Designing an antibody Fv against RimI

The surface covered by this binder is a largely helical patch on RimI, the bacterial acetylase of ribosomal protein S18. Charged and polar side chains share the helices with a methionine and a tryptophan, while nearby strands contribute isoleucines and valines, and a loop contributes a pair of glycines.

Target sequence: MNCKCRIFKNDDIVALNNLIAELGYNVDQKELEKNIHEIQMRGGAIFTAEVGNEVVGSVCAIIDVRLAEGVYAEIVSLVVSSNHRGKGFGKELVHAAECWAKNHVKKIRVRANVTRTAAHSFYDALGFKEDKEQKVFIKYM

Starting heavy and light variable domains: VH: EVQLVESGGGLVQPGGSLRLSCAASGFTFSQYNMNWVRQAPGKGLEWVSWINKYGVIKYYADSVKGRFTISRDNAKNSLSLQMNSLRDEDTAVYYCARDGVSPYYSNKDVWGQGTTVTVSS VL: DIQMTQSPSSVSASVGDRVTITCRASQGVSWWLAWYQQKPGKAPKFLIYAADNLQSGVPSRFSGSGSGTDFTLTISSLQPEDFATYYCLQYSFPPFTFGGGTKVEIK

Folding the sequences together gives this model.
């Protein structure tokens, strides 16, 4: 059965929350609904992959603006259900984000943890070129 | 105080073009997503188009897709709607409306007075 | 597109009556539903956002409820200034869609 990637719809919320839990995050569903709406109203997009009527993966992309570099799209989340990995769903989701981004920006970026070599190989196979490494610092206000 | 003022409406023949403008004042325009909403005589409200605060992401109702283009100039506090290939069914009062701002994103909280577009042979 | 079915299309009521208006969405819209009031010749007036949050300055006789697909606007005791047309709007994601409207008329 072929995967269909489409724009997120609110009926997907429970499935999306389960996928986020697979990434190791615990997010209250009402808070997740608020976060999704905020992403979309800032111009971001979320796509889901379906097999039959089951949502098996998702990708979230945002629009980012940098002083020197201008406007980018950035993939900030990509997850495929553990039961459906290795079947090309990740590729289809990234393709959906790229197709969407091409209508709006000239560059799409993703950040992957330097220790996740499988993710690096995945994006390389999809035509992403390694750019740079950065340390992330956080301060709570 | 907070104001949206539409202009550029008028009478146009089918197949013609018209450009609507909306001047914003009393708020930081560049912080708000913006919309066009129309209302045909004696009919309900119809959402037409939306543009995000950066002017990068744009959405259109199916009825206008390919014919209308939304744009904004954040330096001039202005929103625009370019309407091409106009049809009789595009006759309406056109409102600009702003979206509310986080954290409890309210929607279309400020509206202009509207500008009238009449498409008539 | 998410279709919004608003009912009734009109209601005749007297001052003091309780009026209930419903909207049903063809797909889930979570909490992202707004209500507007419109009087003839005027721009719509914003009443309620996120299903049940009353906008500042709106009288407390207005209330909203619901989530997902089924939503209700209630006017607990109708006042003379409440005779108007009411619209729901789903704003979960563009394209946004309005309900067809409910005209509240004097009986």
């Amino acid at each position: 059965m072929n995967c269909k990637c489409r724009i997120f719809k609110n009926d997907d919320i429970v499935a999306l929350n389960n996928l986020i839990a697979e990434l190791g995050y615990n997010v209250d569903q009402k808070e997740l609904e608020k976060n999704i709406h905020e992403i979309q109203m800032r111009g971001g997009a979320i796509f889901t992959a379906e097999v039959g009527n089951e949502v098996v993966g998702s990708v979230c992309a945002i629009i980012d603006v940098r002083l020197a570099e201008g406007v980018y799209a950035e993939i900030v989340s990509l997850v495929v259900s553990s039961n459906h990995r290795g079947k090309g769903f990740g590729k289809e989701l990234v393709h959906a984000a790229e197709c969407w981004a091409k209508n709006h920006v000239k560059k799409i970026r993703v950040r992957a943890n330097v220790t996740r070599t499988a993710a690096h190989s995945f994006y390389d196979a999809l035509g992403f070129k390694e750019d740079k490494e950065q340390k992330v610092f956080i301060k709570y206000m | 105080e907070v104001q949206l003022v539409e202009s550029g409406g008028g009478l146009v023949q089918p197949g013609g073009s018209l450009r609507l403008s909306c001047a914003a004042s009393g708020f930081t325009f560049s912080q708000y997503n913006m919309n066009w909403v129309r209302q045909a005589p004696g009919k309900g409200l119809e959402w037409v188009s939306w543009i995000n605060k950066y002017g990068v992401i744009k959405y259109y109702a199916d009825s206008v897709k390919g014919r209308f283009t939304i744009s904004r100039d954040n330096a001039k506090n202005s929103l625009s709607l370019q309407m091409n290939s106009l049809r009789d069914e595009d006759t309406a009062v056109y409102y600009c409306a702003r979206d509310g701002v986080s954290p409890y994103y309210s929607n279309k909280d400020v509206w202009g007075q509207g500008t009238t577009v009449t498409v008539s042979s | 597109d998410i279709q919004m079915t608003q009912s009734p299309s009109s209601v005749s009521a007297s001052v003091g009556d309780r009026v209930t208006i419903t909207c049903r969405a063809s797909q889930g819209v979570s909490w992202w539903l707004a209500w507007y009031q419109q009087k003839p010749g005027k721009a719509p007036k914003f009443l309620i956002y996120a299903a049940d949050n009353l906008q500042s300055g709106v009288p407390s006789r207005f209330s909203g409820s619901g989530s997902g697909t089924d939503f209700t606007l209630t006017i607990s005791s109708l006042q003379p200034e409440d005779f108007a047309t009411y619209y729901c709007l789903q704003y979960s994601f563009p394209p946004f869609t309005f309900g067809g409207g409910t005209k509240v008329e004097i009986k």

All structures and binding effects here are computed estimates that only experiments could confirm. Residues are numbered sequentially along each chain, not by an antibody scheme, and binder residues are marked heavy or light. Each step makes substitutions in the best design so far, called the reference, which at first is the starting Fv.

Step 1. The variant with leucine in place of heavy Lys58 (CDR-H2) and asparagine in place of light Trp32 (CDR-L1) is predicted to engage the target less strongly than the reference. It gives up a positive charge and a large aromatic ring together. Neither design can be placed reliably on the target, so contacts cannot tell us which change matters.

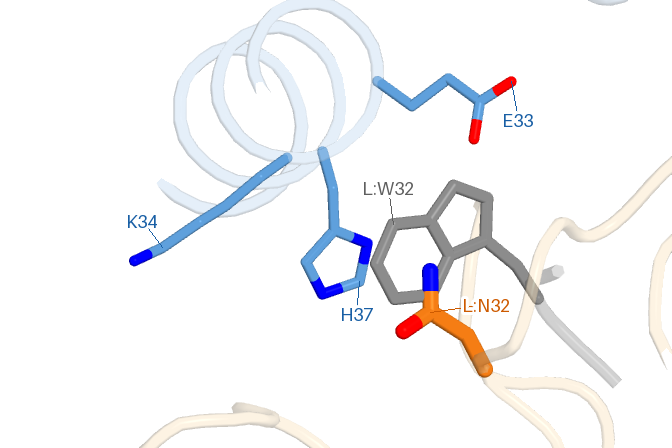
Asparagine in place of light Trp32, with the old side chain in gray, the new one in orange, and target Glu33, Lys34 and His37 in blue. Dashes in these pictures mark polar contacts in a single prediction; some don't hold up in repeat predictions, and the text doesn't count them.

Step 2. With isoleucine in place of heavy Tyr105 (CDR-H3), the modelled binder underperforms the reference. A branched aliphatic group offers neither the flat ring nor the hydroxyl of tyrosine. Either could matter, but the binding geometry remains too uncertain to say.

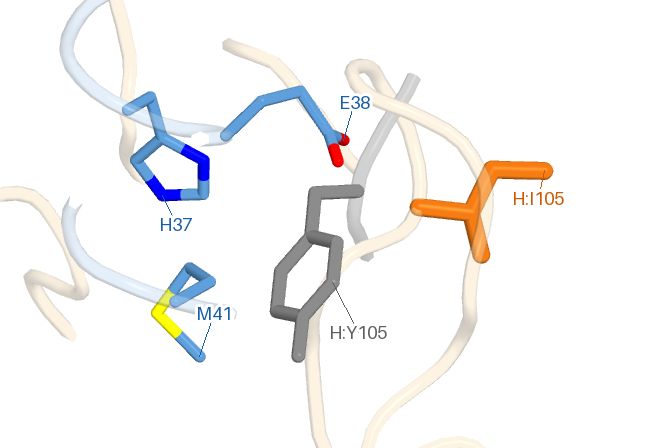
Isoleucine in place of heavy Tyr105, shown with target His37, Glu38 and Met41.

Step 3. As a result of putting aspartate in place of light Ser30 (CDR-L1), some predicted affinity is lost. A small neutral hydroxyl becomes a carboxylate, which is costlier to remove from water. There are no trustworthy contacts against which to test that explanation.

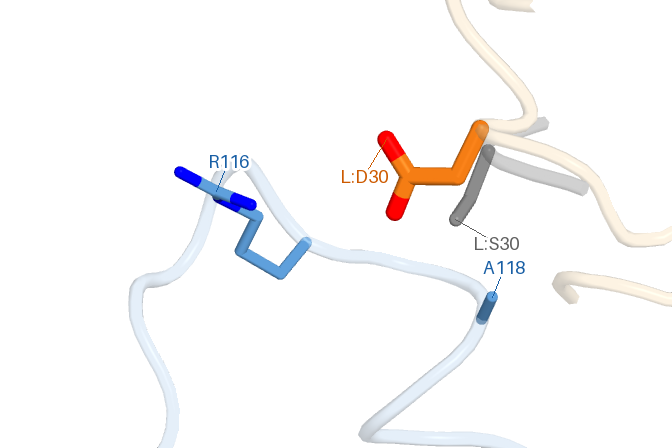
Aspartate in place of light Ser30, with the old binder laid onto the new pose and target Arg116 and Ala118 drawn.

Step 4. Given threonine in place of heavy Ile57 (CDR-H2) and isoleucine in place of light Phe93 (CDR-L3), the Fv is expected to bind worse. The first substitution keeps a branched shape but adds polarity, and the second stays hydrophobic but removes a ring. The complex is still poorly defined, and the two effects cannot be separated.

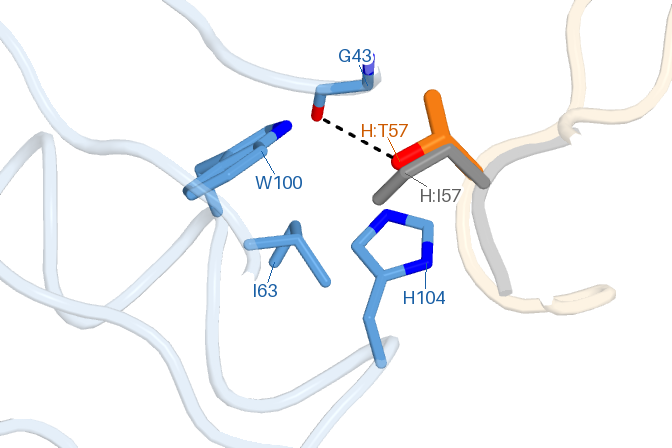
Threonine in place of heavy Ile57, shown with target Gly43, Ile63, Trp100 and His104.

Step 5. In the variant with leucine in place of light Trp32, predicted recognition of the target is poorer than in the reference. This time the position changes alone, which suggests that a smaller hydrophobic group cannot stand in for the broad indole. No dependable structure shows why.

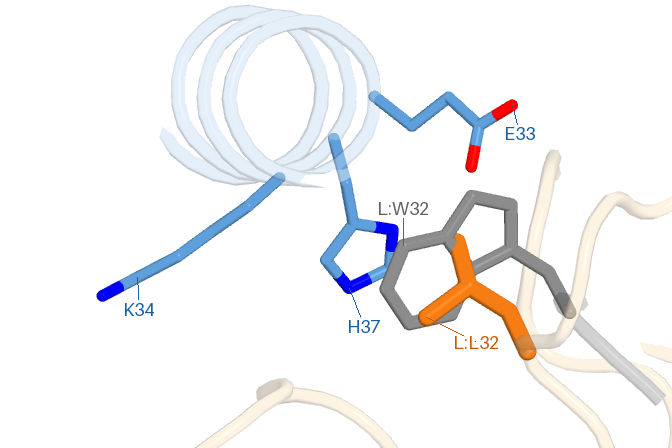
Leucine in place of light Trp32, shown with target Glu33, Lys34 and His37.

Step 6. For serine in place of heavy Ile57, the computed verdict is a loss. Like threonine, serine puts a hydroxyl where there was only hydrocarbon, so the position may prefer a nonpolar group. Its contacts remain unresolved, and the starting Fv is still the reference.

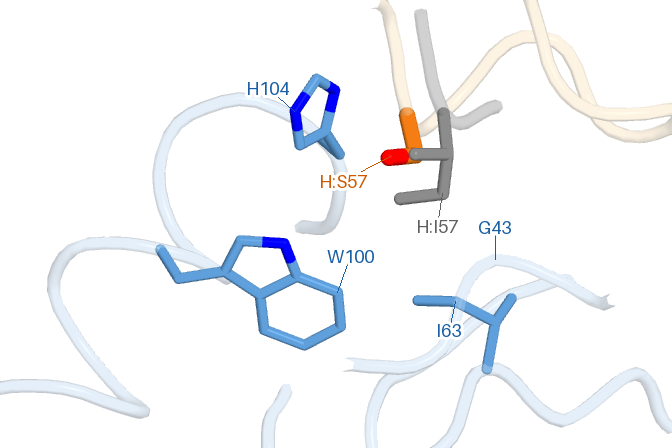
Serine in place of heavy Ile57, shown with target Gly43, Ile63, Trp100 and His104.

Step 7. The variant with valine in place of heavy Ile57 is predicted to engage the target far more strongly than the reference. A well-defined complex now emerges, with the valine resting against target Gly43, Ile63 and His104. Valine is one carbon smaller than isoleucine but still branched and nonpolar. A plausible reading is that isoleucine crowds this spot, while serine is too small or too polar to sit well beside target Ile63. This variant becomes the reference.

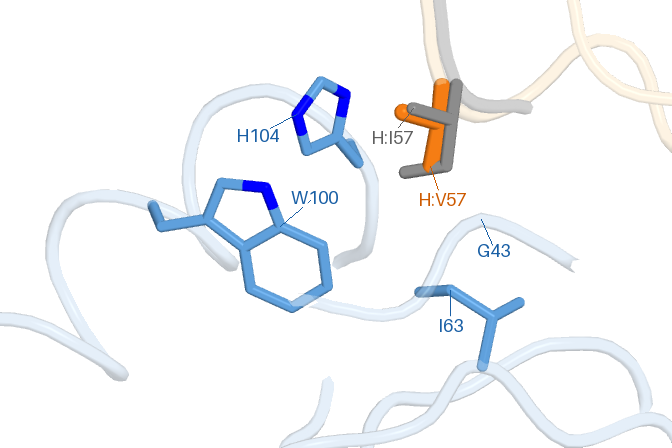
Valine in place of heavy Ile57, shown with target Gly43, Ile63, Trp100 and His104.

Step 8. With leucine in place of heavy Asn52 (CDR-H2), the modelled binder outperforms the reference. Asparagine forms a hydrogen bond to the backbone of target Arg42, whereas leucine lies against target Arg42, Gly43 and Ile63. Nearby, heavy Val56 loses its packing with target His104. An interface hydrogen bond largely replaces one made to water, so the broader nonpolar contact is probably worth more here. Heavy Leu52 joins Val57 in the reference.

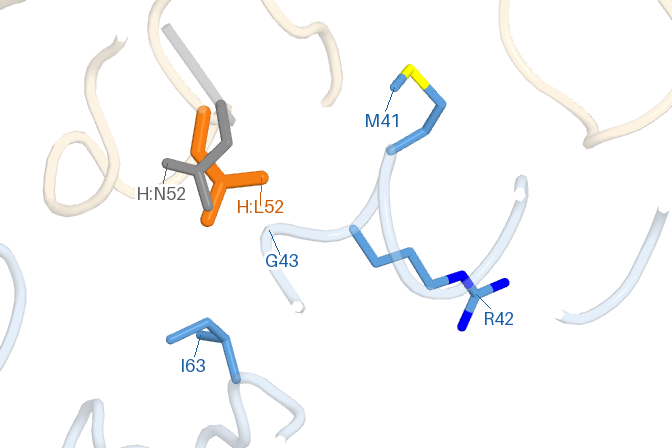
Leucine in place of heavy Asn52, shown with target Met41, Arg42, Gly43 and Ile63.

Step 9. As a result of putting isoleucine in place of light Phe96 (CDR-L3), a great deal of predicted affinity is lost. The phenylalanine sits against target Met41, and without it the Fv no longer has a reliable placement. Aromatic rings pair well with the polarizable sulfur of methionine, and the shorter isoleucine may lack both that chemistry and the reach.

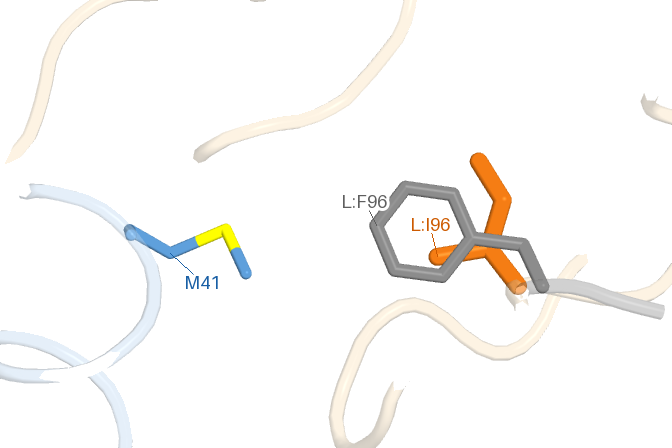
Isoleucine in place of light Phe96, shown with target Met41.

Step 10. Given threonine in place of heavy Lys58 and histidine in place of light Tyr91 (CDR-L3), the Fv is expected to bind worse. Heavy position 58 only grazes target His104 with either residue. Light position 91 keeps its backbone hydrogen bond to target His37 but stops packing against it, and heavy Tyr59 loses a hydrogen bond to target Trp100. Heavy Ser106 and light Ser92 gain hydrogen bonds to target His37, and the former also meets target Met41, but these additions apparently do not compensate.

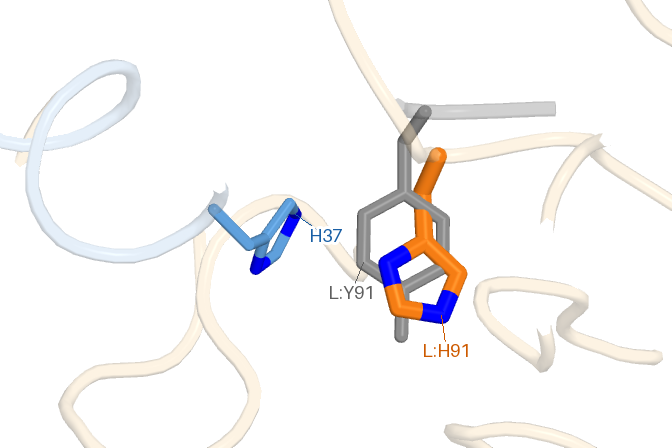
Histidine in place of light Tyr91, shown with target His37.

Step 11. In the variant with histidine in place of light Ser30, predicted recognition is far poorer than in the reference. The serine forms a hydrogen bond with target Glu33, while the variant cannot be positioned with any certainty. Together with step 3, this suggests a need for a small neutral donor: histidine may be too bulky, and aspartate would repel the glutamate.

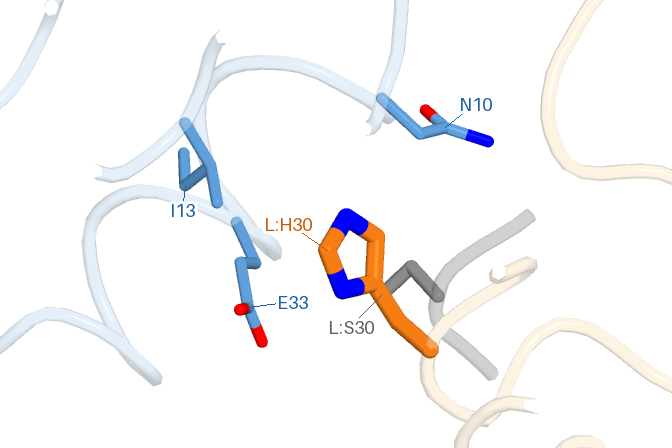
Histidine in place of light Ser30, shown with target Asn10, Ile13 and Glu33.

Step 12. For valine in place of heavy Pro103 (CDR-H3) and glycine in place of light Phe93, the computed verdict is a loss. Valine makes fuller contact with target Glu38 than proline does, and heavy Trp50 reaches target Met41. Glycine, however, gives up the ring that covers target Ile7 and Gln40, and merely brushes target Met41. That lost packing is a plausible cause, although both substitutions could also loosen their loops.

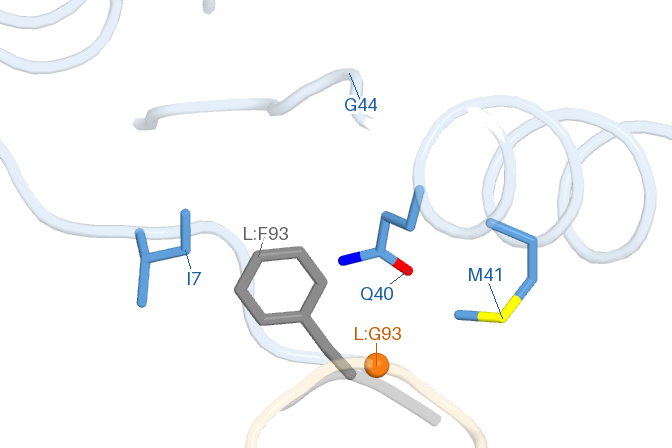
Glycine in place of light Phe93, shown with target Ile7, Gln40, Met41 and Gly44.

Step 13. The variant with isoleucine in place of heavy Val56 (CDR-H2) and threonine in place of heavy Pro103 is predicted to engage the target less strongly than the reference. Isoleucine retains contact with target Val71 but trades a backbone hydrogen bond to target His104 for packing. Threonine, like proline, hardly meets target Glu38. Heavy Trp50 gains contact with target Met41, but heavy Leu52 and Tyr54 both leave target Ile63, and heavy Tyr59 loses its bond to target Trp100. CDR-H2 seems to be displaced, though neither substitution is tested alone.

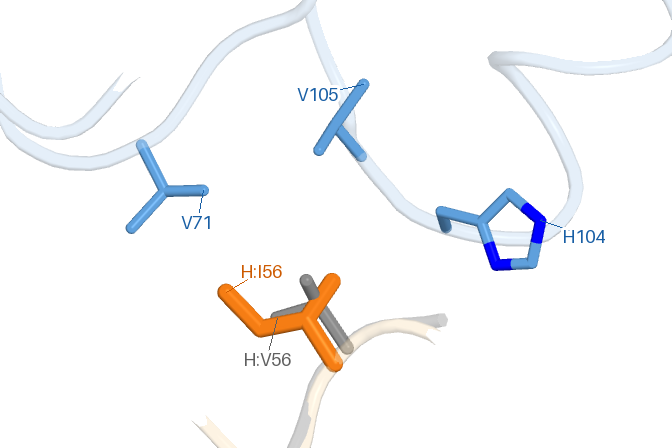
Isoleucine in place of heavy Val56, shown with target Val71, His104 and Val105.

Step 14. With leucine in place of light Pro95 (CDR-L3), the modelled binder performs much like the reference. Neither residue makes lasting contact with the target. Light Phe93 adds packing with target His37 and Met41, and light Pro94 with target Ile7. Meanwhile, heavy Tyr54 leaves target Ile63, and the hydrogen bonds from heavy Tyr59 to target Trp100 and from light Tyr91 to target His37 disappear. These shifts appear to cancel, and the proline stays.

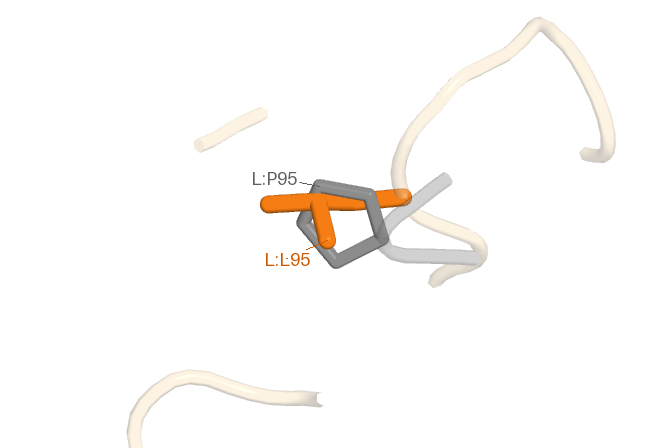
Leucine in place of light Pro95, with no target residue near enough to draw.

Step 15. As a result of putting phenylalanine in place of heavy Tyr104 (CDR-H3) and leucine in place of light Pro94 (CDR-L3), predicted affinity falls sharply. In the reference, the tyrosine only skims target Lys34 and the proline only skims target Met41, yet the variant has no clear binding geometry. Such faint contacts do not explain the result. The hydroxyl or the rigid proline ring may help to shape a loop.

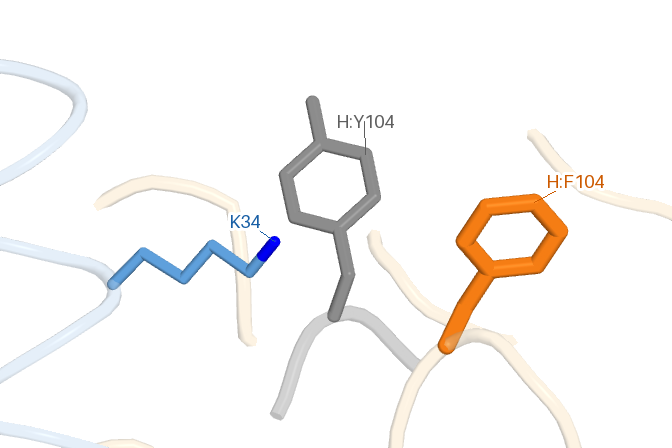
Phenylalanine in place of heavy Tyr104, shown with target Lys34.

Step 16. Given threonine in place of heavy Lys58 and tyrosine in place of heavy Ser106 (CDR-H3), the Fv is expected to bind better. The serine has no persistent partner on the target, whereas tyrosine forms a hydrogen bond to target Glu38 and lies against both that residue and target Met41. Heavy Trp50 also meets this methionine, and light Trp31 gains a hydrogen bond to target Glu33. Target His37 now bonds to the backbone of heavy Tyr105 and no longer to that of light Tyr91. Heavy position 58 still only grazes target His104, so the tyrosine's reach is an attractive explanation, but no variant isolates it. Both substitutions are kept.

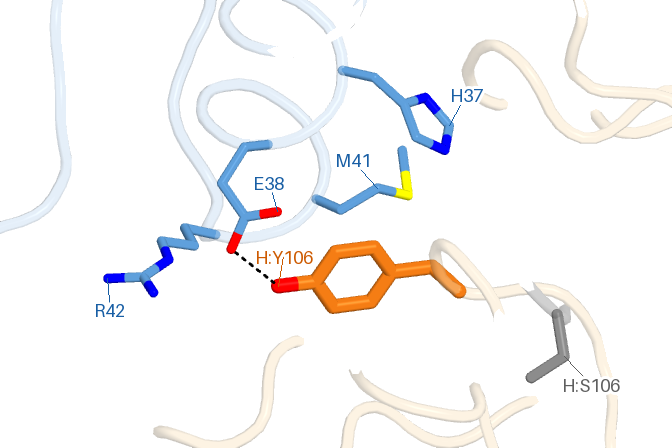
Tyrosine in place of heavy Ser106, with the old binder laid onto the new pose and target His37, Glu38, Met41 and Arg42 drawn.

The best design overall comes from step 16 and carries heavy Leu52, Val57, Thr58 and Tyr106 with an unchanged light chain. Its interface is modelled with confidence, and it is predicted to bind far better than the starting Fv.

Final sequences: VH: EVQLVESGGGLVQPGGSLRLSCAASGFTFSQYNMNWVRQAPGKGLEWVSWILKYGVVTYYADSVKGRFTISRDNAKNSLSLQMNSLRDEDTAVYYCARDGVSPYYYNKDVWGQGTTVTVSS VL: DIQMTQSPSSVSASVGDRVTITCRASQGVSWWLAWYQQKPGKAPKFLIYAADNLQSGVPSRFSGSGSGTDFTLTISSLQPEDFATYYCLQYSFPPFTFGGGTKVEIK

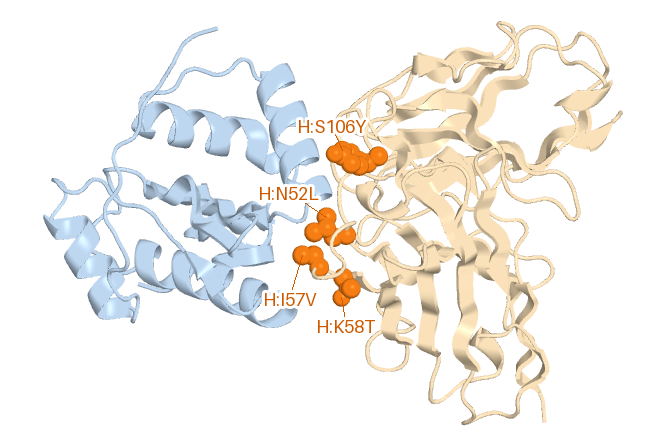
The whole final complex, with the target in pale blue, the binder in pale orange, and side chains that differ from the start as orange spheres.

What does this target want from a binder? Around target Gly43, Ile63 and His104, the predictions favor closely fitted nonpolar side chains: leucine at heavy 52 and, above all, valine at heavy 57. Heavy Tyr54 and Val56 extend that cover to target Val65 and Val71. Around target Met41 they favor aromatic rings, supplied by light Phe96 and heavy Trp50 and Tyr106, the last also bonding to target Glu38. Light Trp32 and Tyr91 set further rings against target His37, light Phe93 covers target Ile7 and Gln40, and light Ser30 offers a small donor to target Glu33.

The predictions argue against serine or the larger isoleucine at heavy 57, aliphatic replacements for light Trp32 or Phe96 or heavy Tyr105, and bulk or negative charge at light 30. They also favor leaving the pair heavy Tyr104 and light Pro94 intact, however little either touches the target.